Changing a minibinder against an ImmA/IrrE family metallo-endopeptidase

The target is the ImmA/IrrE family metallo-endopeptidase from Carnobacterium maltaromaticum.

Target sequence: MFSEVNSLINSLYEKYEDLNPFSLSKKLNIEIKFVPFKDRPYGNVKIIFGEPIIFINMSKENEHFFICAHELYHAIAHKQLRYNYQTNIVAKAKMEIEANLFASHLIMNDYLLKYKTPPNNFLKLQTVYGLSDEMKDFF

Starting binder sequence: SSRRLTRRERRALREKRELREATIEALTRIFIKIGDVSSEEEARRLDRAQDEVLARADQKLREIRRAV

Co-folded model of the target and the binder:
């Protein structure tokens, strides 16, 4: 849901004064490991001893910021005990939509904080964050 | 309360850290194989292998904690 995603982003910024997903992961004590996948998967989250670790596809260099933000949402949702609906196809699909909205809104908010104005077009976001053309649909 | 850890507690923390690193490496090897999966049956086998790695790590952690 849009309001839940925006509320989470606002609370993260209020607490950490940072919306970079790599910096946020560090501040939340969430480990990140780059993995030499070929094409897929783009990323994944696993829970080890109650603590999440984010795996990012090393070969998706243009997408690392977005992938990290997407997986960070899953890691945070686990800490909030919202993860138990993974076995339901409808709930799993909703979770993926939420993760994509979180990633796109995090990027938009980070851009606004840095540049004090909305981006004129998607190309400016691509230049700053290394986004692929396929990610345009999330913005 | 004292902030200093006993010798047993320090060993348990070191062993936990080493176990976490080993678990991450085991999962990494499985993820690399998932990137090359050619069948749904193999994908399910690799998903089960991930679950087994995590379950074994949890069991080993319980043993480490029992020793403290």
């Amino acid at each position: 849901m849009f309001s839940e995603v925006n509320s989470l982003i606002n609370s993260l910024y209020e607490k950490y004064e940072d919306l970079n997903p790599f910096s946020l992961s560090k501040k939340l004590n969430i480990e990140i490991k780059f993995v030499p996948f070929k094409d897929r998967p783009y990323g994944n989250v696993k829970i080890i001893f109650g603590e999440p670790i984010i795996f990012i596809n090393m070969s998706k260099e243009n997408e690392h910021f977005f992938i990290c933000a997407h997986e960070l949402y899953h890691a945070i949702a686990h800490k909030q005990l919202r993860y138990n609906y993974q076995t339901n196809i409808v709930a799993k699909a909703k979770m993926e939509i939420e993760a994509n909205l979180f990633a796109s809104h995090l990027i938009m908010n980070d851009y606004l904080l840095k540049y004090k104005t909305p981006p004129n077009n998607f190309l400016k976001l691509q230049t700053v964050y290394g986004l692929s053309d396929e990610m345009k649909d999330f913005f | 309360s004292s902030r200093r850890l006993t010798r047993r507690e320090r060993r348990a923390l070191r062993e936990k850290r080493e176990l976490r690193e080993a678990t991450i490496e085991a999962l990494t090897r499985i993820f690399i194989k998932i990137g090359d999966v050619s069948s749904e049956e193999e994908a399910r086998r690799l998903d089960r292998a991930q679950d087994e790695v995590l379950a074994r790590a949890d069991q080993k952690l319980r043993e480490i904690r029992r020793a403290v």

All structures and outcomes here are computed predictions, and none has been tested by experiment.

1. The first design changes R to N at position 20 and L to R at position 27, both in the binder's first helix, and comes out far behind the start in the prediction. Originally, R20 forms a salt bridge with target E31, hydrogen bonds to the backbone of target I48, and lies against that residue and neighboring F49. Binder L27 rests on target K46 and I48. The mutant cannot be placed reliably, so there are no new contacts to read, and the blame cannot be divided.

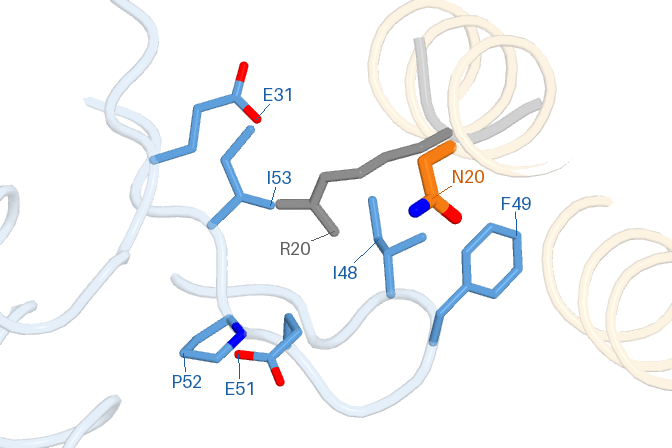
R to N at position 20, overlaid on the earlier pose, with the old side chain gray, the new one orange, and target residues including E31, I48 and F49 blue. Each close-up shows one of several predicted models, with close polar atoms joined by dashes; the text counts only contacts that most of the models share.

2. Changing K to Q at position 16 leaves the design level with the current lead, still the starting sequence. Both side chains lie against target F49 from the first helix. The positive charge therefore seems dispensable, perhaps because glutamine's methylene groups can meet the ring much as lysine's do.

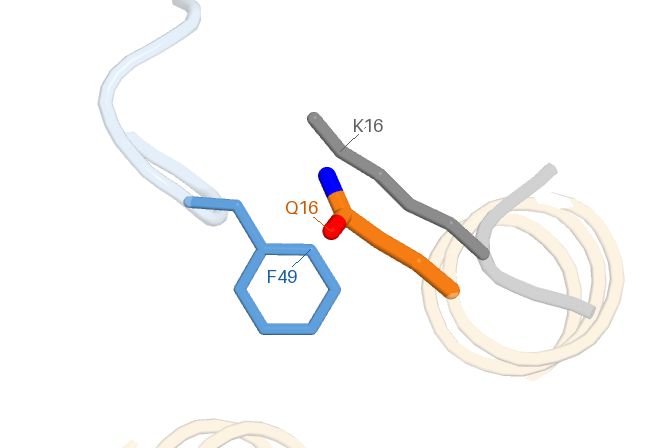
K to Q at position 16, beside target F49.

3. With L to K at position 27 alone, the design falls far behind. Leucine sits against target K46 and I48, whereas the lysine variant finds no dependable position on the target. A likely reason is that a positive charge suits neither the nonpolar isoleucine nor a neighboring lysine. This would also fit the arginine tried here in design 1.

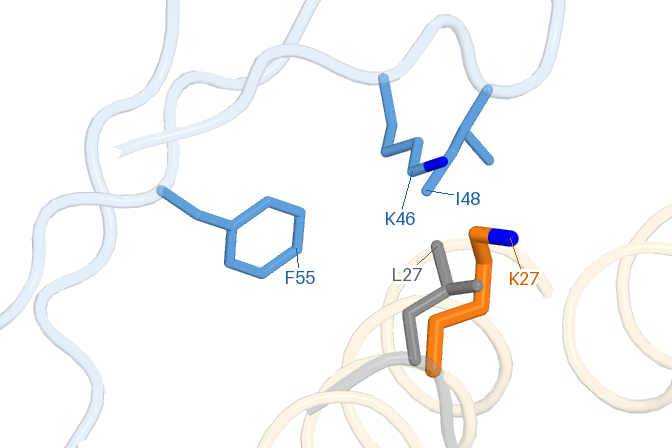
L to K at position 27, with target K46, I48 and F55.

4. With T to I at position 23, the design comes out far ahead and becomes the current lead. Threonine, in the first helix, touches only target I48, while isoleucine also reaches target F49. Replacing a hydroxyl with more hydrocarbon plausibly gives a better match to this hydrophobic patch. Elsewhere, binder D47 gains a salt bridge with target K46, and binder R20 gives up its contact with target I48, including the backbone hydrogen bond.

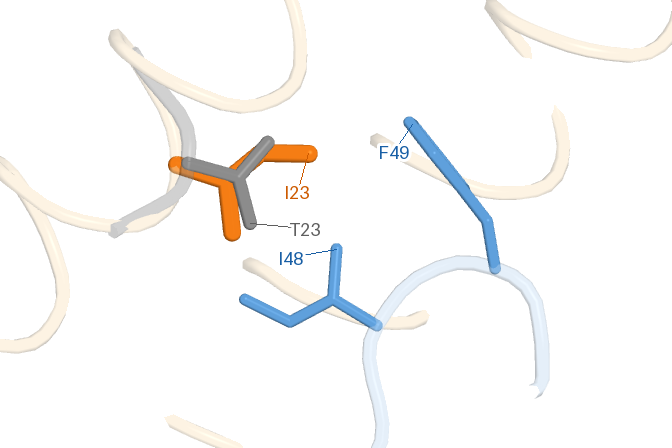
T to I at position 23, next to target I48 and F49.

5. Pairing R to F at position 20 with D to G at position 36 puts the design far behind the new lead. F20 spreads over target E31, K33, I48, F49 and I53, but cannot make arginine's salt bridge to that glutamate. G36 loses the aspartate's bridge to target K38, and binder L27 leaves target F55. Wider contact does not ensure a better prediction. Lost charge pairing or glycine's flexibility could each contribute.

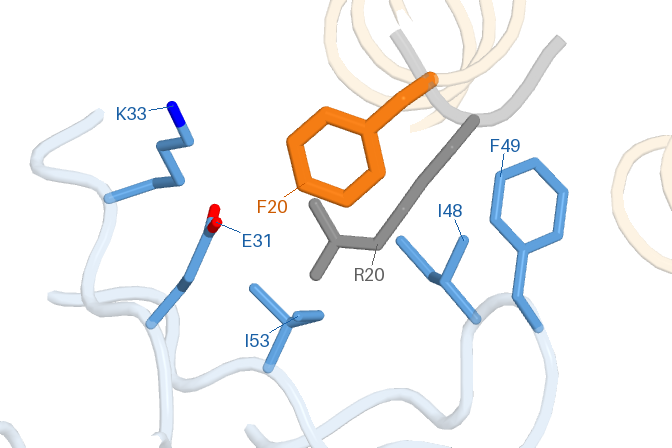
R to F at position 20, among target E31, K33, I48, F49 and I53.

6. The mutation E to Q at position 21 comes out behind. The glutamate, in the first helix, sits close to the like charge of target E31, and glutamine makes no lasting contact. Binder R20 even regains its packing and backbone hydrogen bond with target I48. All of this looks favorable, so the contacts do not explain the result.

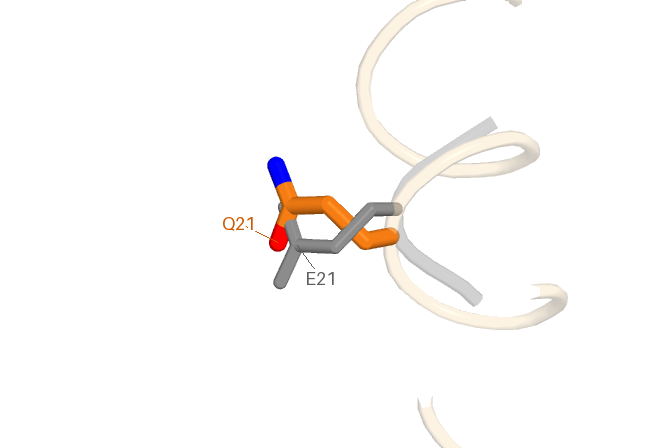
E to Q at position 21, with no target residue near enough to draw.

7. Changing D to E at position 36 makes no real difference to the prediction. Aspartate, at the end of the first helix, forms a salt bridge with target K38, while the longer glutamate holds no steady contact. That bridge appears to add little, which suggests its loss alone does not account for design 5.

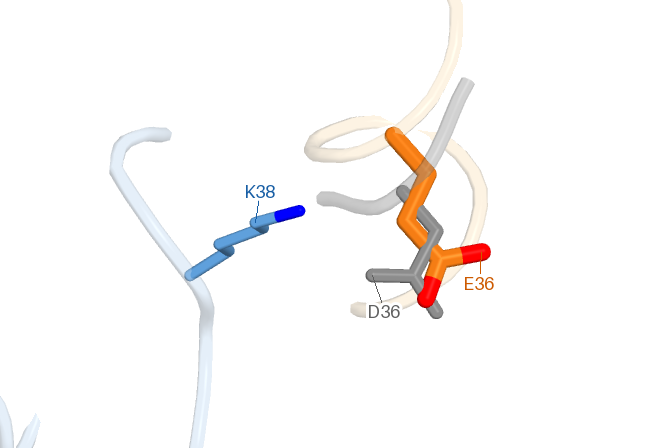
D to E at position 36, near target K38.

8. This design combines F to Y at position 31 with D to N at position 58, and it lands behind the current lead. Binder F31, in the first helix, nestles among target F37, P41, N44, K46 and F55. Tyrosine adds a hydrogen bond to target N44 but loses P41 and K46, so the hydroxyl may shift the ring unfavorably. Position 58, in the second helix, only grazes target F49 before and after, though its effect is not isolated.

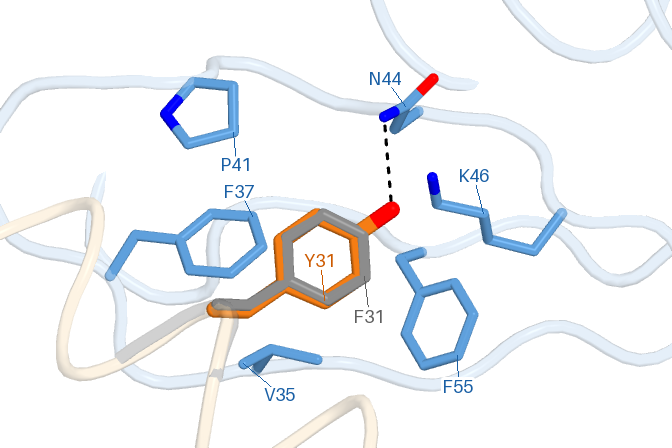
F to Y at position 31, surrounded by target V35, F37, P41, N44, K46 and F55.

9. In the second helix, D to G at position 58 and L to Y at position 61 together come out behind. Tyrosine meets target F49 as leucine did, glycine loses a faint touch on that ring, and binder L27 slips off target I48. Glycine may loosen the helix, or the larger tyrosine may nudge the binder out of place.

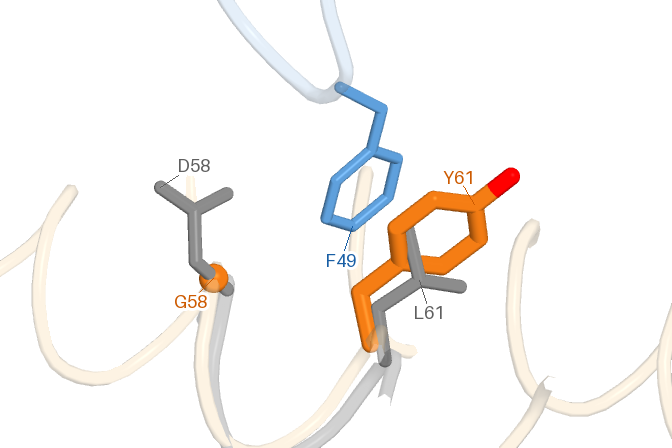
L to Y at position 61 and D to G at position 58, with target F49.

10. The prediction places K to M at position 16 far behind the current lead. Lysine lies along target F49, but methionine only brushes it, and binder L27 loses target I48. Extra hydrophobicity beside an aromatic ring is thus no guarantee of better packing. Since glutamine is tolerated in design 2, this position may prefer a carbon stem with a polar tip.

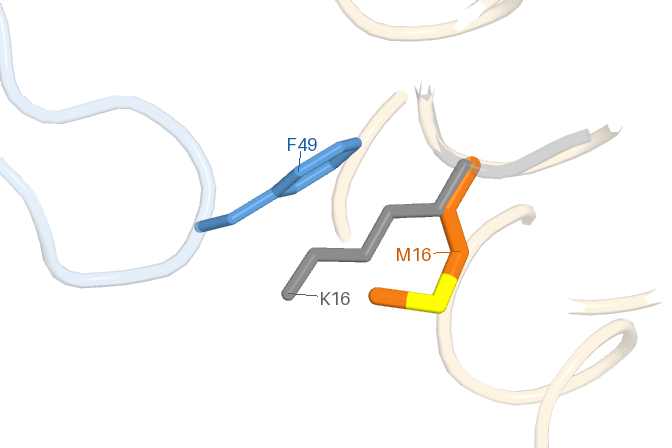
K to M at position 16, beside target F49.

11. Combining F to L at position 31 with V to T at position 37 brings the design out ahead, and both mutations join I23 in the current lead. Leucine keeps target F37, N44 and F55 while releasing P41 and K46. In the binder's loop, T37 just reaches target R40, where valine had no lasting contact. Binder T28 gains a hydrogen bond to target K33, and binder I32 moves from target P36 onto V35 and F37. Meanwhile, binder L27 leaves target F55, and binder D47 loses its bridge to target K46. The smaller leucine may let the helix settle more comfortably, but neither mutation can be credited alone.

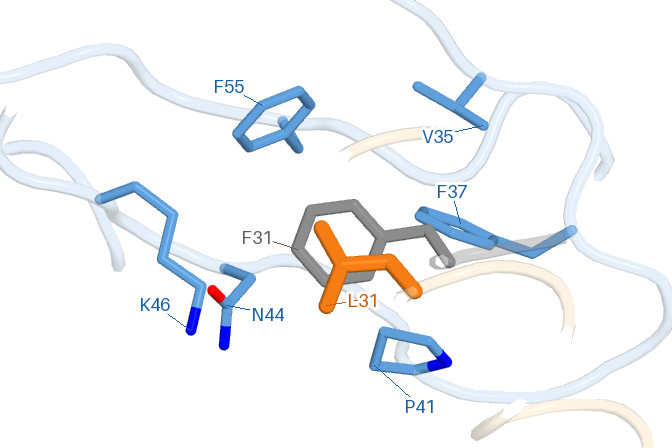
F to L at position 31, surrounded by target V35, F37, P41, N44, K46 and F55.

12. With K to R at position 16 and L to I at position 31, the design drops far behind the new lead. Arginine preserves the contact with target F49. Isoleucine keeps target F37 and picks up P41, but loses N44 and F55. Binder I24 also leaves target I48, and binder E25 and T28 lose their polar bonds to target K33. Isoleucine's branch close to the backbone may unseat the helix, although arginine could share responsibility.

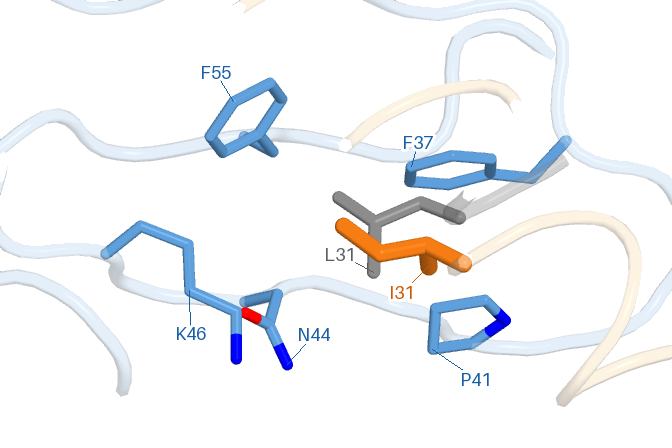
L to I at position 31, with target F37, P41, N44, K46 and F55.

13. A design carrying E to R at position 42 and Q to A at position 59 comes out about even with the current lead. Neither of these second-helix positions holds a contact with the target before or after, which probably explains why even a charge reversal is tolerated. The mutations are not kept.

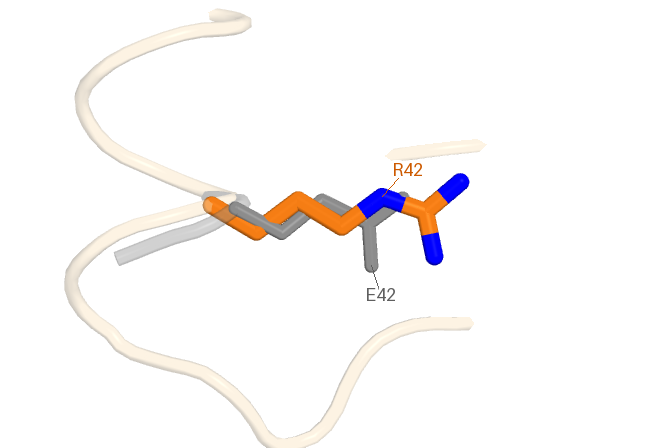
E to R at position 42, with no target residue close enough to show.

14. Next, T to W at position 28 and D to V at position 58 leave the design behind. Threonine touches target V35 and hydrogen bonds to target K33. Tryptophan covers more of the target, reaching K33, V35, P36 and F55, but the hydrogen bond disappears, as does binder E25's salt bridge to the same lysine. Valine, like aspartate, only skims target F49. The added packing may not repay the lost polar bonds, and valine also suits helices poorly.

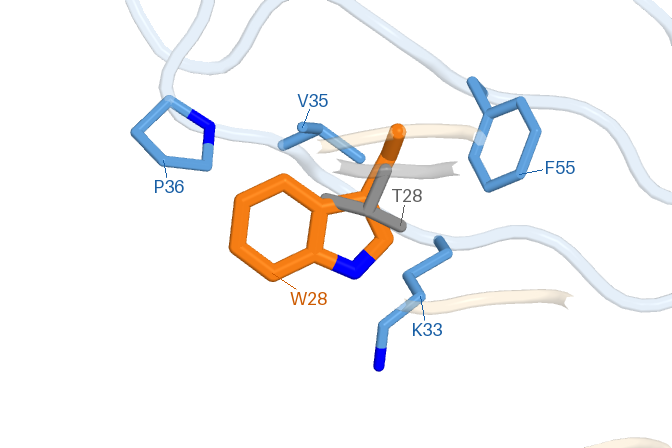
T to W at position 28, near target K33, V35, P36 and F55.

15. Changing L to T at position 19 and L to K at position 54 puts the design behind in the prediction. Threonine retains the first helix's contact with target F49. In the second helix, L54 lightly touches target I47 and I48, whereas K54 brings its charge close to target K46. Repulsion there, or poorer hydrophobic cover from threonine, may outweigh gains that include a hydrogen bond from binder R20 to the backbone of target E51.

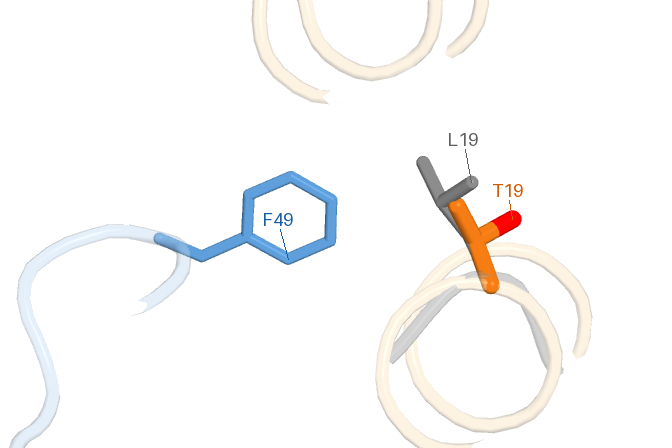
L to T at position 19, beside target F49.

16. Together, L to K at position 19 and E to P at position 25 come out far behind. Lysine still meets target F49, but proline loses the salt bridge to target K33. Binder I24 leaves target I48 and F55, and binder L27 leaves target K46, although binder K16 gains a bridge to target E51. Proline lacks the backbone hydrogen a helix needs, so distortion of the first helix is a plausible cause, without ruling out the lysine.

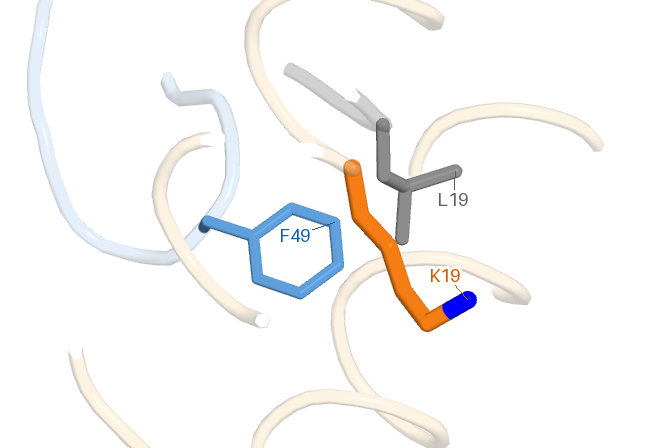
L to K at position 19, next to target F49.

17. The design with L to W at position 31 and D to Q at position 58 trails far behind the current lead. Tryptophan keeps target F37 and F55 and exchanges N44 for K46, while position 58 remains at the fringe of target F49. Binder I24, E25 and L27 lose target I48, K33 and K46, respectively. These losses along the helix suggest that the bulky ring props it out of position, though the mutations are not tested separately.

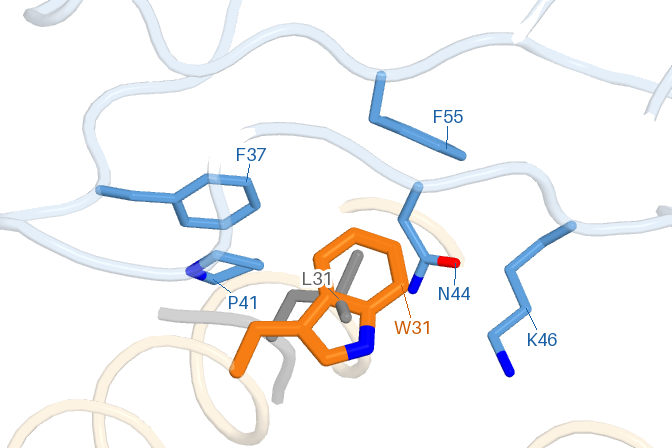
L to W at position 31, among target F37, P41, N44, K46 and F55.

18. With K to E at position 16 and E to F at position 25, the design comes out behind. Glutamate hardly reaches target F49, where lysine rested, and phenylalanine finds no stable contact to replace the salt bridge with target K33. Binder T28 loses its hydrogen bond to that lysine, and binder A57 loses target F49. Either weakened site could account for the decline.

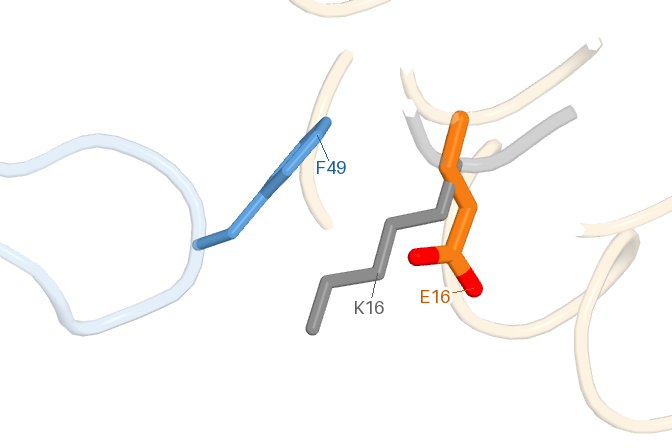
K to E at position 16, with target F49.

19. Changing E to Q at position 15 leaves the prediction essentially unchanged, and the current lead stands. Neither side chain at this first-helix position engages the target steadily, so its charge appears to matter little.

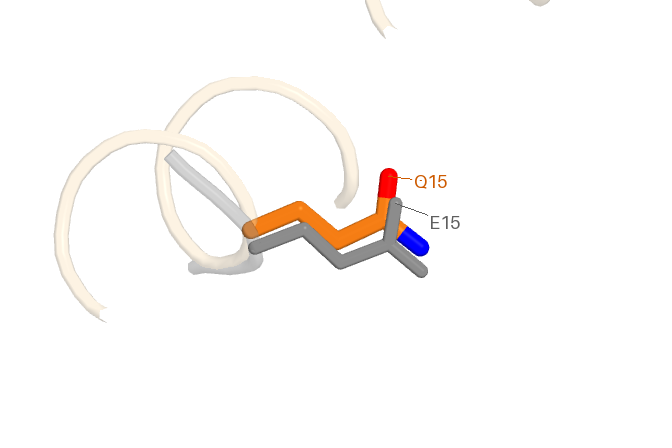
E to Q at position 15, with no target residue within drawing range.

The best overall is design 11, which comes out far ahead of the start and has a confidently predicted interface. It carries T to I at position 23, F to L at position 31 and V to T at position 37.

Final binder sequence: SSRRLTRRERRALREKRELREAIIEALTRILIKIGDTSSEEEARRLDRAQDEVLARADQKLREIRRAV

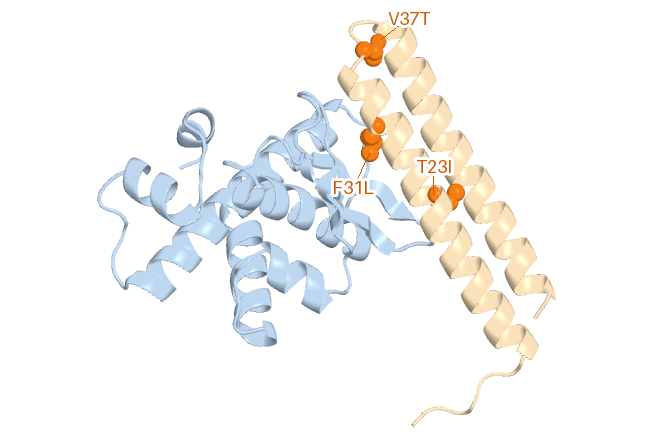
The whole final complex, with the target pale blue, the binder pale orange, and side chains that differ from the start as orange spheres.

The predictions favor a binder whose first helix lays medium-sized aliphatic side chains across the target's strands and adjoining loops. Binder I23, I24 and L27 gather around target I48, with I24 also reaching target K33, I53 and F55. Isoleucine at position 23 is the clearest single gain. Further along, binder L31 meets target F37, N44 and F55, and binder I32 covers target V35 and F37. Leucine is the best-supported choice at position 31, where designs with tyrosine, isoleucine or tryptophan fall behind, although every change there comes with a second mutation.

Around this core, the favored design pairs binder R20 with target E31, binder E25 and T28 with target K33, and binder Q50 with target K46. Target F49 is cradled by binder K16, L19, R20, A57 and L61. At position 16, glutamine serves about as well as lysine, while methionine does not.

The predictions argue against a positive charge at binder position 27. With less certainty, because the mutations come in pairs, they also disfavor lysine at 54, tryptophan at 28, proline or glycine within the helices, and loss of the charged side chains at 20 and 25. Binder positions 15, 42 and 59, which make no steady contact, tolerate the changes tried.